Designing a minibinder against a phage terminase small subunit

The target is a phage terminase small subunit from Morganella morganii, or possibly one domain of it.

Target sequence: IMGGSIFRRHVMRVSAQQDAQQRNPQTQTGTAYTQMTLMMNADRRRLKRIQSFERKAAVKREMLPNYAPWVGGILASGRGQQDDVLMRVMLWRIDAGDFNGALDIADYALRHGLKMPENHTRTTGCAIAEEIADMAEKMYAAKTPVPLDVLTRTLSL

The starting design is a minibinder of 64 residues: NRISDEEYEAYRQAMREALAEARRLVEEAEANGLSDELLERIYAAEREFFRVARELARPYWGDR

Predicted complex (target, then binder):
């Protein structure tokens, strides 16, 4: 299935690039970022009603394409502003089994010193590695090995 | 404080060794075919890598 309109995906990607290039203290909650945050908060409320990790993961797989243009725009043109939408998409990609998509965000986040969405005592790199390790354990319990390039990229964090 | 620079590097080395073992086993499977025994050994090497990674990720000062 193709998801949303190609036009809408392009507009989202461009909006993310423009927001990332222009954000400052007076506009740090720019209109595009605010709209992404509202969409994410609605998706988070839907996820809270689901108890099963596996059913949550399936719903995250459905939701993630809607965020891909935002992520693409930020990774291409972002200047390292804190972006909780970006960081939650990273975590959702891990839970959905898209380790390489999550690590693409992690590379950007670590280059720019981004923080995890909640206040934590661990560094961002350590938090990411722990989340990947936790998901990998679930995969082994389901008899699915993790690709070796994921281990290589995790070691580099 | 539960980790020194020497301990940090030891964890990193253990992760490198587990990854190397996993890679060796995958290459053996590609060359000679995958058996249930070989698959379990690959799982064990990958689990060891992540076991060490989780230990390294523990909060630096969180368990005072």
């Amino acid at each position: 299935i193709m998801g949303g309109s190609i036009f809408r995906r392009h507009v989202m990607r461009v909006s993310a690039q423009q927001d990332a290039q222009q954000r400052n203290p007076q506009t740090q909650t720019g209109t595009a970022y605010t709209q992404m945050t509202l969409m994410m908060n609605a998706d988070r409320r839907r996820l809270k009603r689901i108890q099963s990790f596996e059913r949550k993961a399936a719903v995250k797989r459905e939701m993630l394409p809607n965020y891909a243009p935002w992520v693409g725009g930020i990774l291409a043109s972002g200047r390292g502003q804190q972006d909780d939408v970006l960081m939650r998409v990273m975590l959702w990609r891990i839970d959905a089994g898209d380790f390489n998509g999550a690590l693409d965000i992690a590379d950007y986040a670590l280059r720019h010193g981004l923080k995890m969405p909640e206040n934590h005592t661990r560094t961002t790199g350590c938090a990411i590695a722990e989340e990947i390790a936790d998901m990998a354990e679930k995969m082994y319990a389901a008899k699915t090995p993790v690709p070796l390039d994921v281990l290589t990229r995790t070691l580099s964090l | 404080n539960r980790i020194s620079d020497e301990e940090y590097e030891a964890y990193r080395q253990a992760m490198r060794e587990a990854l190397a073992e996993a890679r060796r086993l995958v290459e053996e499977a590609e060359a000679n075919g995958l058996s249930d025994e070989l698959l379990e050994r690959i799982y064990a090497a990958e689990r060891e890598f992540f076991r060490v990674a989780r230990e390294l990720a523990r909060p630096y000062w969180g368990d005072r």

Every structure described here is computed, and whatever we call an effect on binding is a prediction, not a measurement.

The binder meets the target with two helices. Helix 1 lays R12, M15, L19, R23 and V26 along the target helix that carries L148, L151, T152 and L155. Helix 2 covers a longer stretch: binder E40 and Y43 meet the target loop around K143, E46 and R47 flank target Y140, and F49 and F50 lie against mostly nonpolar helical surface. Farther along, binder R54, A57 and P59 reach target A133, C126 and R122, respectively.

Each candidate carries one mutation and is compared with the template, meaning the best design so far. We begin with the starting design as the template.

Candidate 1. L19K is predicted to render the binder less potent at binding the target. In the template, L19 of helix 1 rests against target L151 and T152. With lysine there, the binder has no reliable modelled placement, so we cannot read off new contacts. A reasonable inference is that a charged group is poorly accommodated where leucine covered a largely nonpolar surface. The template is unchanged.

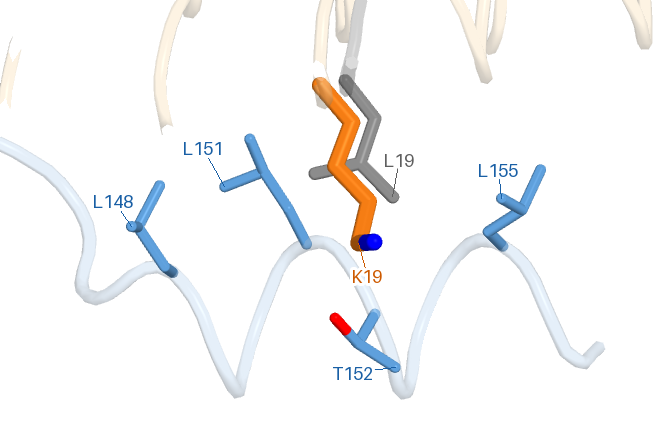
L19K beside target L148, L151, T152 and L155, with the old side chain in gray, the new one in orange and target residues in blue. Dashes in these pictures mark polar contacts in a single prediction; the text counts only contacts that most of the models share.

Candidate 2. F49N likely makes the design a far looser binder than the template. The ring of F49, on helix 2, lies across target L151, T154 and L155, while the asparagine variant cannot be positioned with confidence. Asparagine is smaller and polar, and probably leaves those leucines poorly covered. We keep F49.

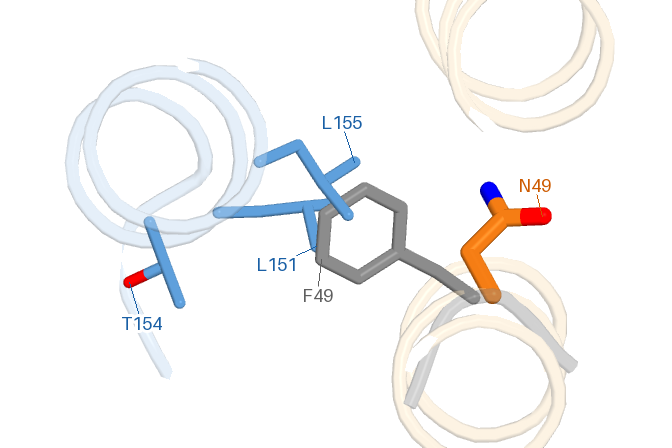
F49N with target L151, T154 and L155.

Candidate 3. If the binder takes on L19R, its engagement with the target will likely be severely impaired. Arginine replaces the leucine that touches target L151 and T152, and the modelled complex becomes uncertain. Like lysine, it has a long aliphatic stem but ends in a positive charge, which suggests that a greasy stem is not enough at this site. L19 stays.

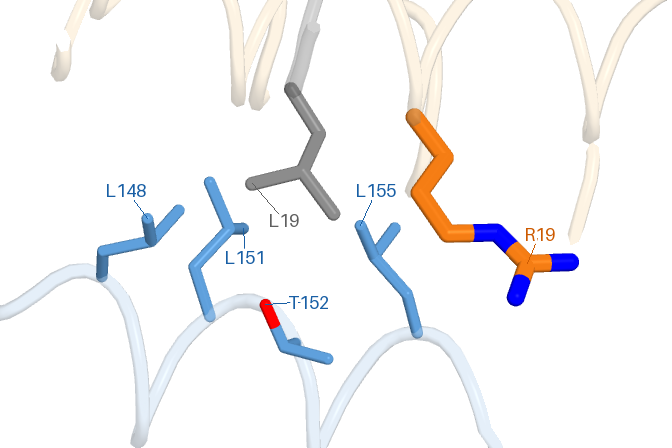
L19R with target L148, L151, T152 and L155.

Candidate 4. Carrying E46I, the binder is predicted to form a much weaker interaction with the target than the template does. E46, on helix 2, hydrogen-bonds to target Y140 and to the backbone of V146, and also lies against Y140, V146 and L151. Isoleucine is nonpolar like much of that neighborhood, but its side chain cannot make hydrogen bonds, which may be why no dependable binding arrangement emerges. The mutation is dropped.

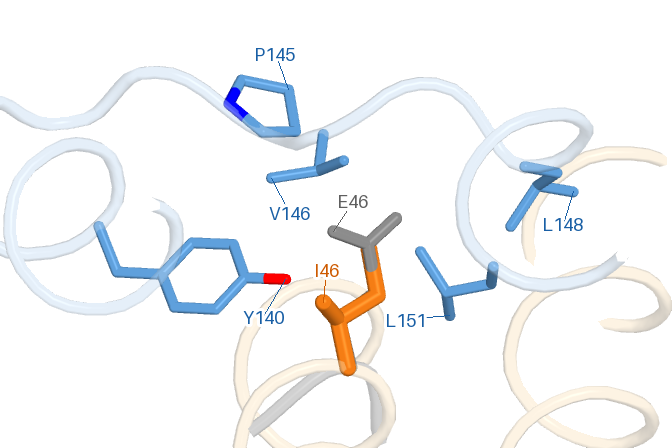
E46I, overlaid on the template's pose, with target Y140, P145, V146, L148 and L151.

Candidate 5. Checked in silico, M15E looks like an upgrade. Methionine at this helix 1 position touches target L155, and so does glutamate. Elsewhere, binder R16 gains contact with target L155, I42 with P145 and R54 with A129, while binder Y43 loses its hydrogen bond to the backbone of K143. A small resettling of the interface may contribute, but the contact at position 15 does not itself explain the gain. This candidate becomes the template.

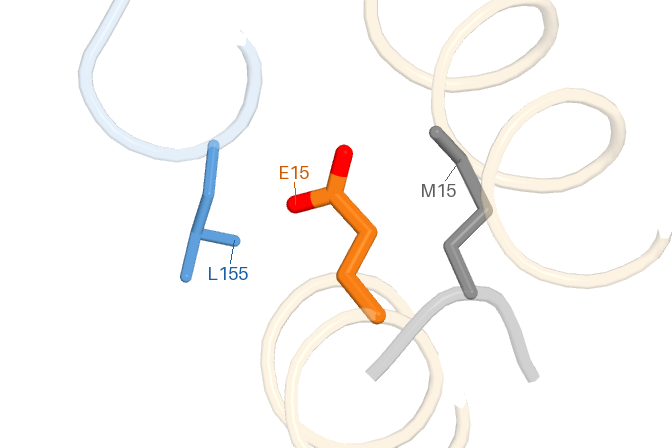
M15E with target L155.

Candidate 6. F50V is predicted to render the binder far less potent. In the template, F50 on helix 2 fits among target I132, A133, A136, V146 and L151; with valine, the binder's position is in doubt. Both side chains are hydrophobic, so size and shape are the likely issue: valine is too short to fill the space that the ring occupies. We keep F50.

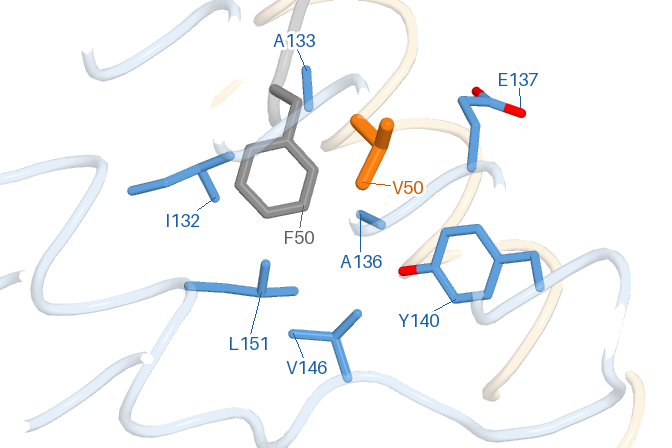
F50V with target I132, A133, A136, E137, Y140, V146 and L151.

Candidate 7. Relative to the template, E46L likely gives a much looser binder. Leucine generally suits a helix better than isoleucine does, yet it too yields no trustworthy model of the complex. Neither can replace glutamate's hydrogen bonds to target Y140 and the V146 backbone, so the missing polar group is a more plausible cause than side-chain branching. E46 remains.

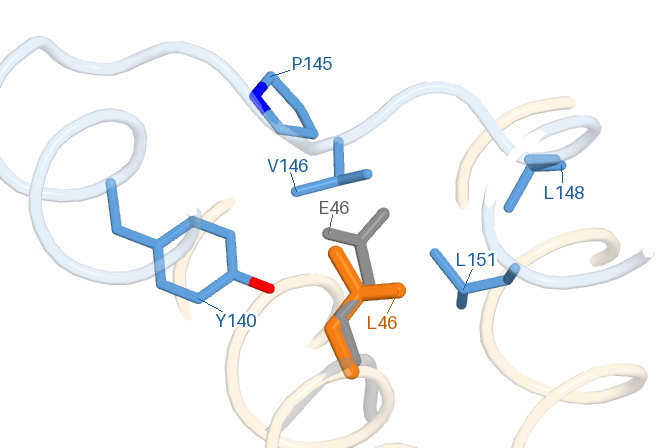
E46L, overlaid on the template's pose, with target Y140, P145, V146, L148 and L151.

Candidate 8. With Y43F, the binder's engagement with the target will likely be enhanced. Y43 of helix 2 leans against target Y140, K143 and P145, and phenylalanine keeps these contacts and adds T144. Binder E40 also regains its starting salt bridge to K143, although binder R12, I42 and A57 lose their packing against target L155, P145 and G125, respectively. Recall that the tyrosine's hydrogen bond to the K143 backbone is already absent in this template. Removing the hydroxyl therefore probably costs little and may let the ring settle better against the loop. The new template carries M15E and Y43F.

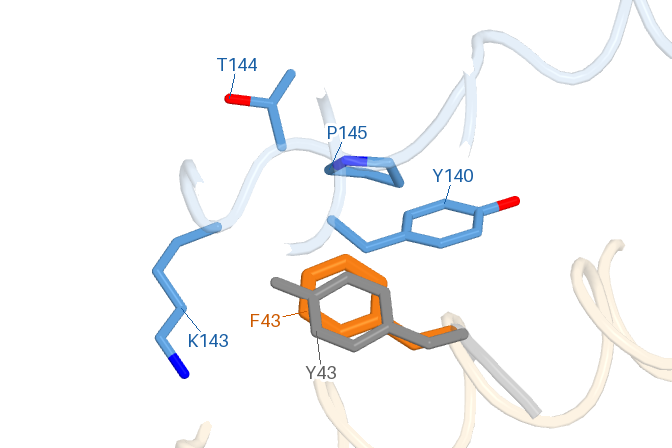
Y43F with target Y140, K143, T144 and P145.

Candidate 9. Carrying A53H, the binder is expected to interact with the target more strongly than the template does. Alanine at this helix 2 position only grazes target A129, whereas histidine makes full contact with A129 and reaches T154. Binder A57 loses contact with target C126, but the larger side chain appears to more than compensate by filling unused space. A53H joins M15E and Y43F in the template.

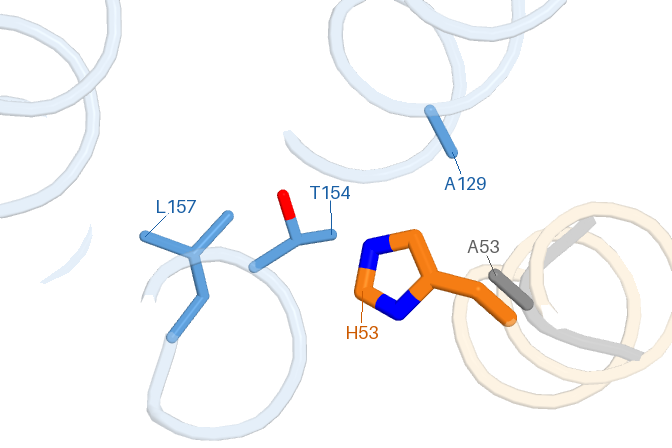
A53H with target A129, T154 and L157.

Candidate 10. In silico, E46Q looks like a major downgrade. The template's E46 still hydrogen-bonds to target Y140 and the V146 backbone, and now touches P145 as well. Glutamine has nearly the same shape and can form hydrogen bonds, yet the variant finds no convincing placement. Its amide trades one acceptor oxygen for a donor and carries no charge, so we infer that the site needs the carboxylate itself. The template stands.

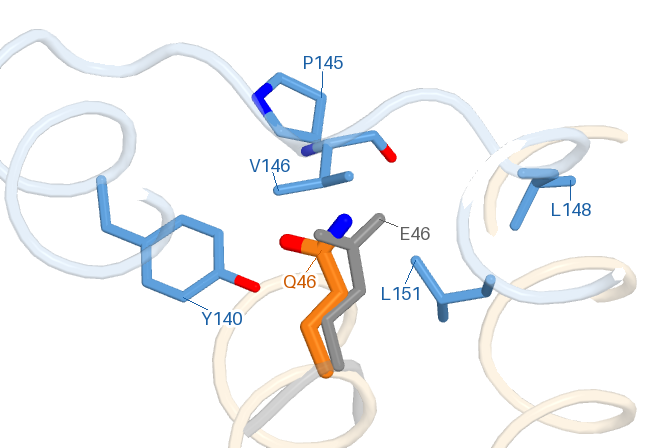
E46Q, overlaid on the template's pose, with target Y140, P145, V146, L148 and L151.

Candidate 11. E46W renders the binder much less potent in the prediction. Tryptophan offers a broad surface to target Y140, P145, V146 and L151, but how this variant would sit is unresolved. Its bulk may crowd the site, and like the other replacements for E46, it lacks the carboxylate that accepts the hydrogen bonds. Glutamate is retained.

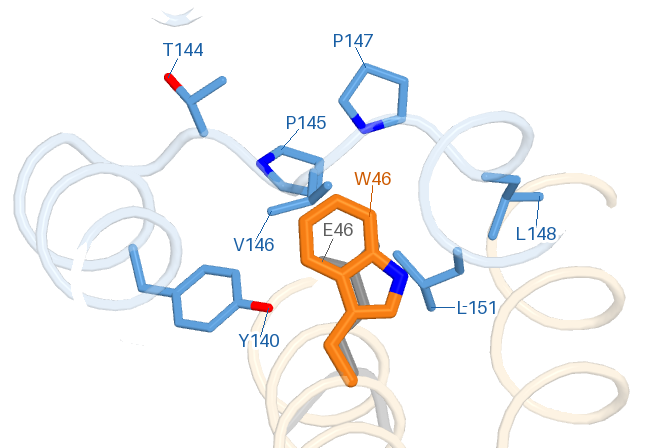
E46W, overlaid on the template's pose, with target Y140, T144, P145, V146, P147, L148 and L151.

Candidate 12. F49K likely leaves the binder far looser than the template. The phenylalanine that covers target L151, T154 and L155 gives way to a flexible, charged chain, and no well-defined complex results. Taken with F49N, this suggests that the patch needs a broad hydrophobic face, which neither a short nor a long polar side chain supplies. F49 stays.

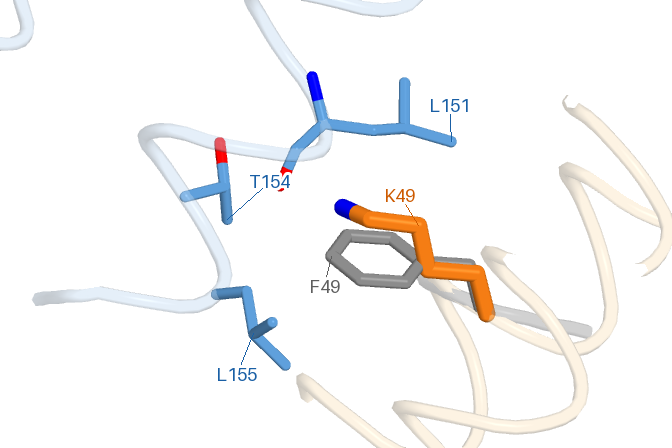
F49K, overlaid on the template's pose, with target L151, T154 and L155.

Candidate 13. If the binder takes on R64Q, its engagement with the target will likely be preserved. Position 64 is the binder's last residue, in the loop after helix 2, and neither arginine nor glutamine holds a lasting contact with the target. Removing a charge here has no evident bearing on the interface. With no clear gain, we keep the template.

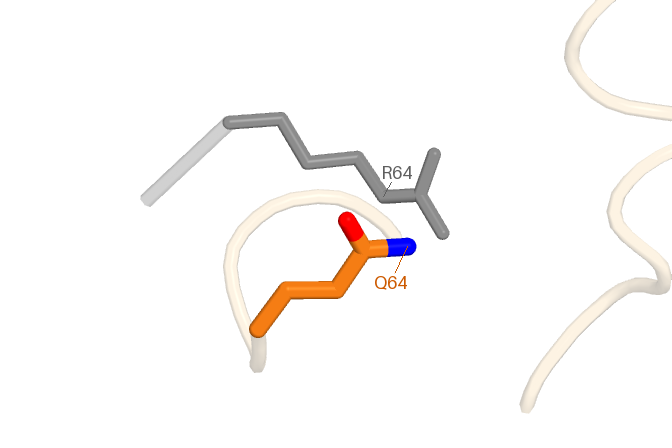
R64Q, with the template overlaid on the new pose and no target residue near enough to be drawn.

Candidate 14. With H53Y, the modelled interaction roughly matches that of the template. Tyrosine touches target A129 and T154, just as histidine does. Binder R12, A57 and W61 pick up packing against target L155, C126 and L110, respectively, without a clear net benefit. Either ring seems able to fill the space that alanine left open. H53 remains in the template.

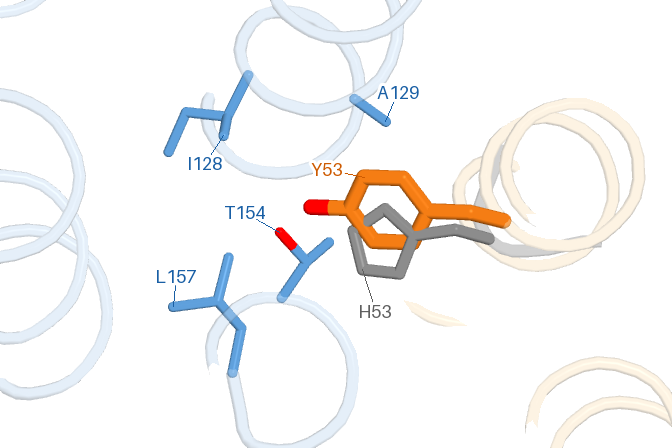
H53Y with target I128, A129, T154 and L157.

Candidate 15. Checked in silico, E15M looks like an upgrade. It restores the starting methionine, which touches target L155 as the glutamate does, and binder R12, A57 and W61 gain contacts with target L155, C126 and L110. Methionine is a natural partner for leucine, but that cannot account for the opposite preference in candidate 5. Nor do the added contacts settle the matter, since they also appear in candidate 14. The preference may depend on Y43F and A53H, which have arrived in the meantime. This candidate becomes the template.

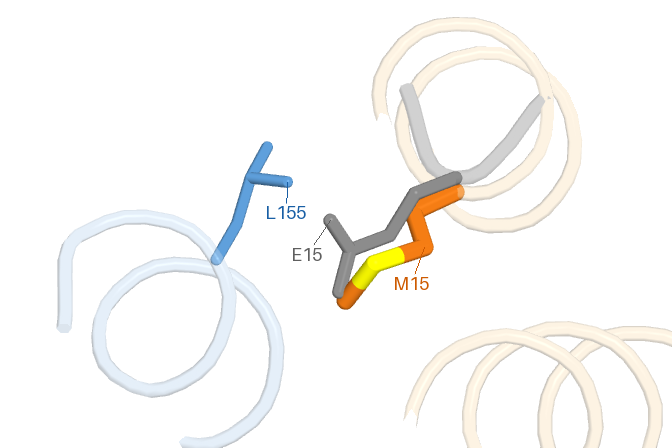
E15M with target L155.

Candidate 16. E40D is predicted to render the binder neither more nor less potent. E40, on helix 2, forms a salt bridge with target K143. Aspartate keeps the charge but is shorter, and makes no persistent contact with the target. We infer that this salt bridge contributes little, as is common for ion pairs near solvent. The template keeps E40.

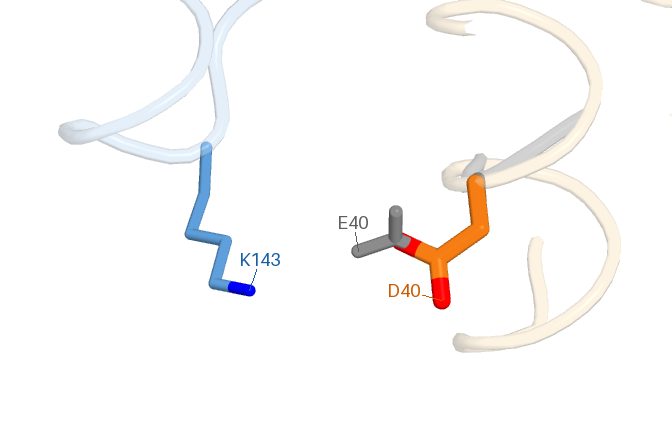
E40D with target K143.

The best design overall is candidate 15, which differs from the start by Y43F and A53H. It is predicted to bind far better than the starting design, and its interface is modelled with confidence.

Final sequence: NRISDEEYEAYRQAMREALAEARRLVEEAEANGLSDELLERIFAAEREFFRVHRELARPYWGDR

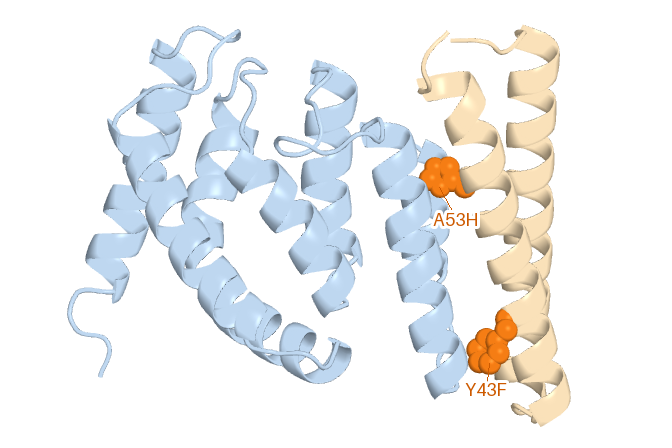
The whole final complex, with the target in pale blue, the binder in pale orange and the side chains that differ from the start as orange spheres.

What does this target want from a binder? The predictions favor a hydrophobic core around target L151: leucine at binder position 19, and large nonpolar rings at 49 and 50 to cover the target's L155 and fill the space by I132, A133 and A136. Beside this core they favor glutamate at binder position 46, hydrogen-bonded to target Y140 and the V146 backbone. They also favor phenylalanine over tyrosine at binder position 43, against the K143 to P145 loop, and a ring at 53, histidine or tyrosine, to reach target A129 and T154.

The predictions are more permissive at binder positions 40 and 64, and the choice between methionine and glutamate at 15 appears to depend on context. They argue against a positive charge at 19, a polar or charged side chain at 49, a small one at 50, and giving up the carboxylate at 46, even for glutamine.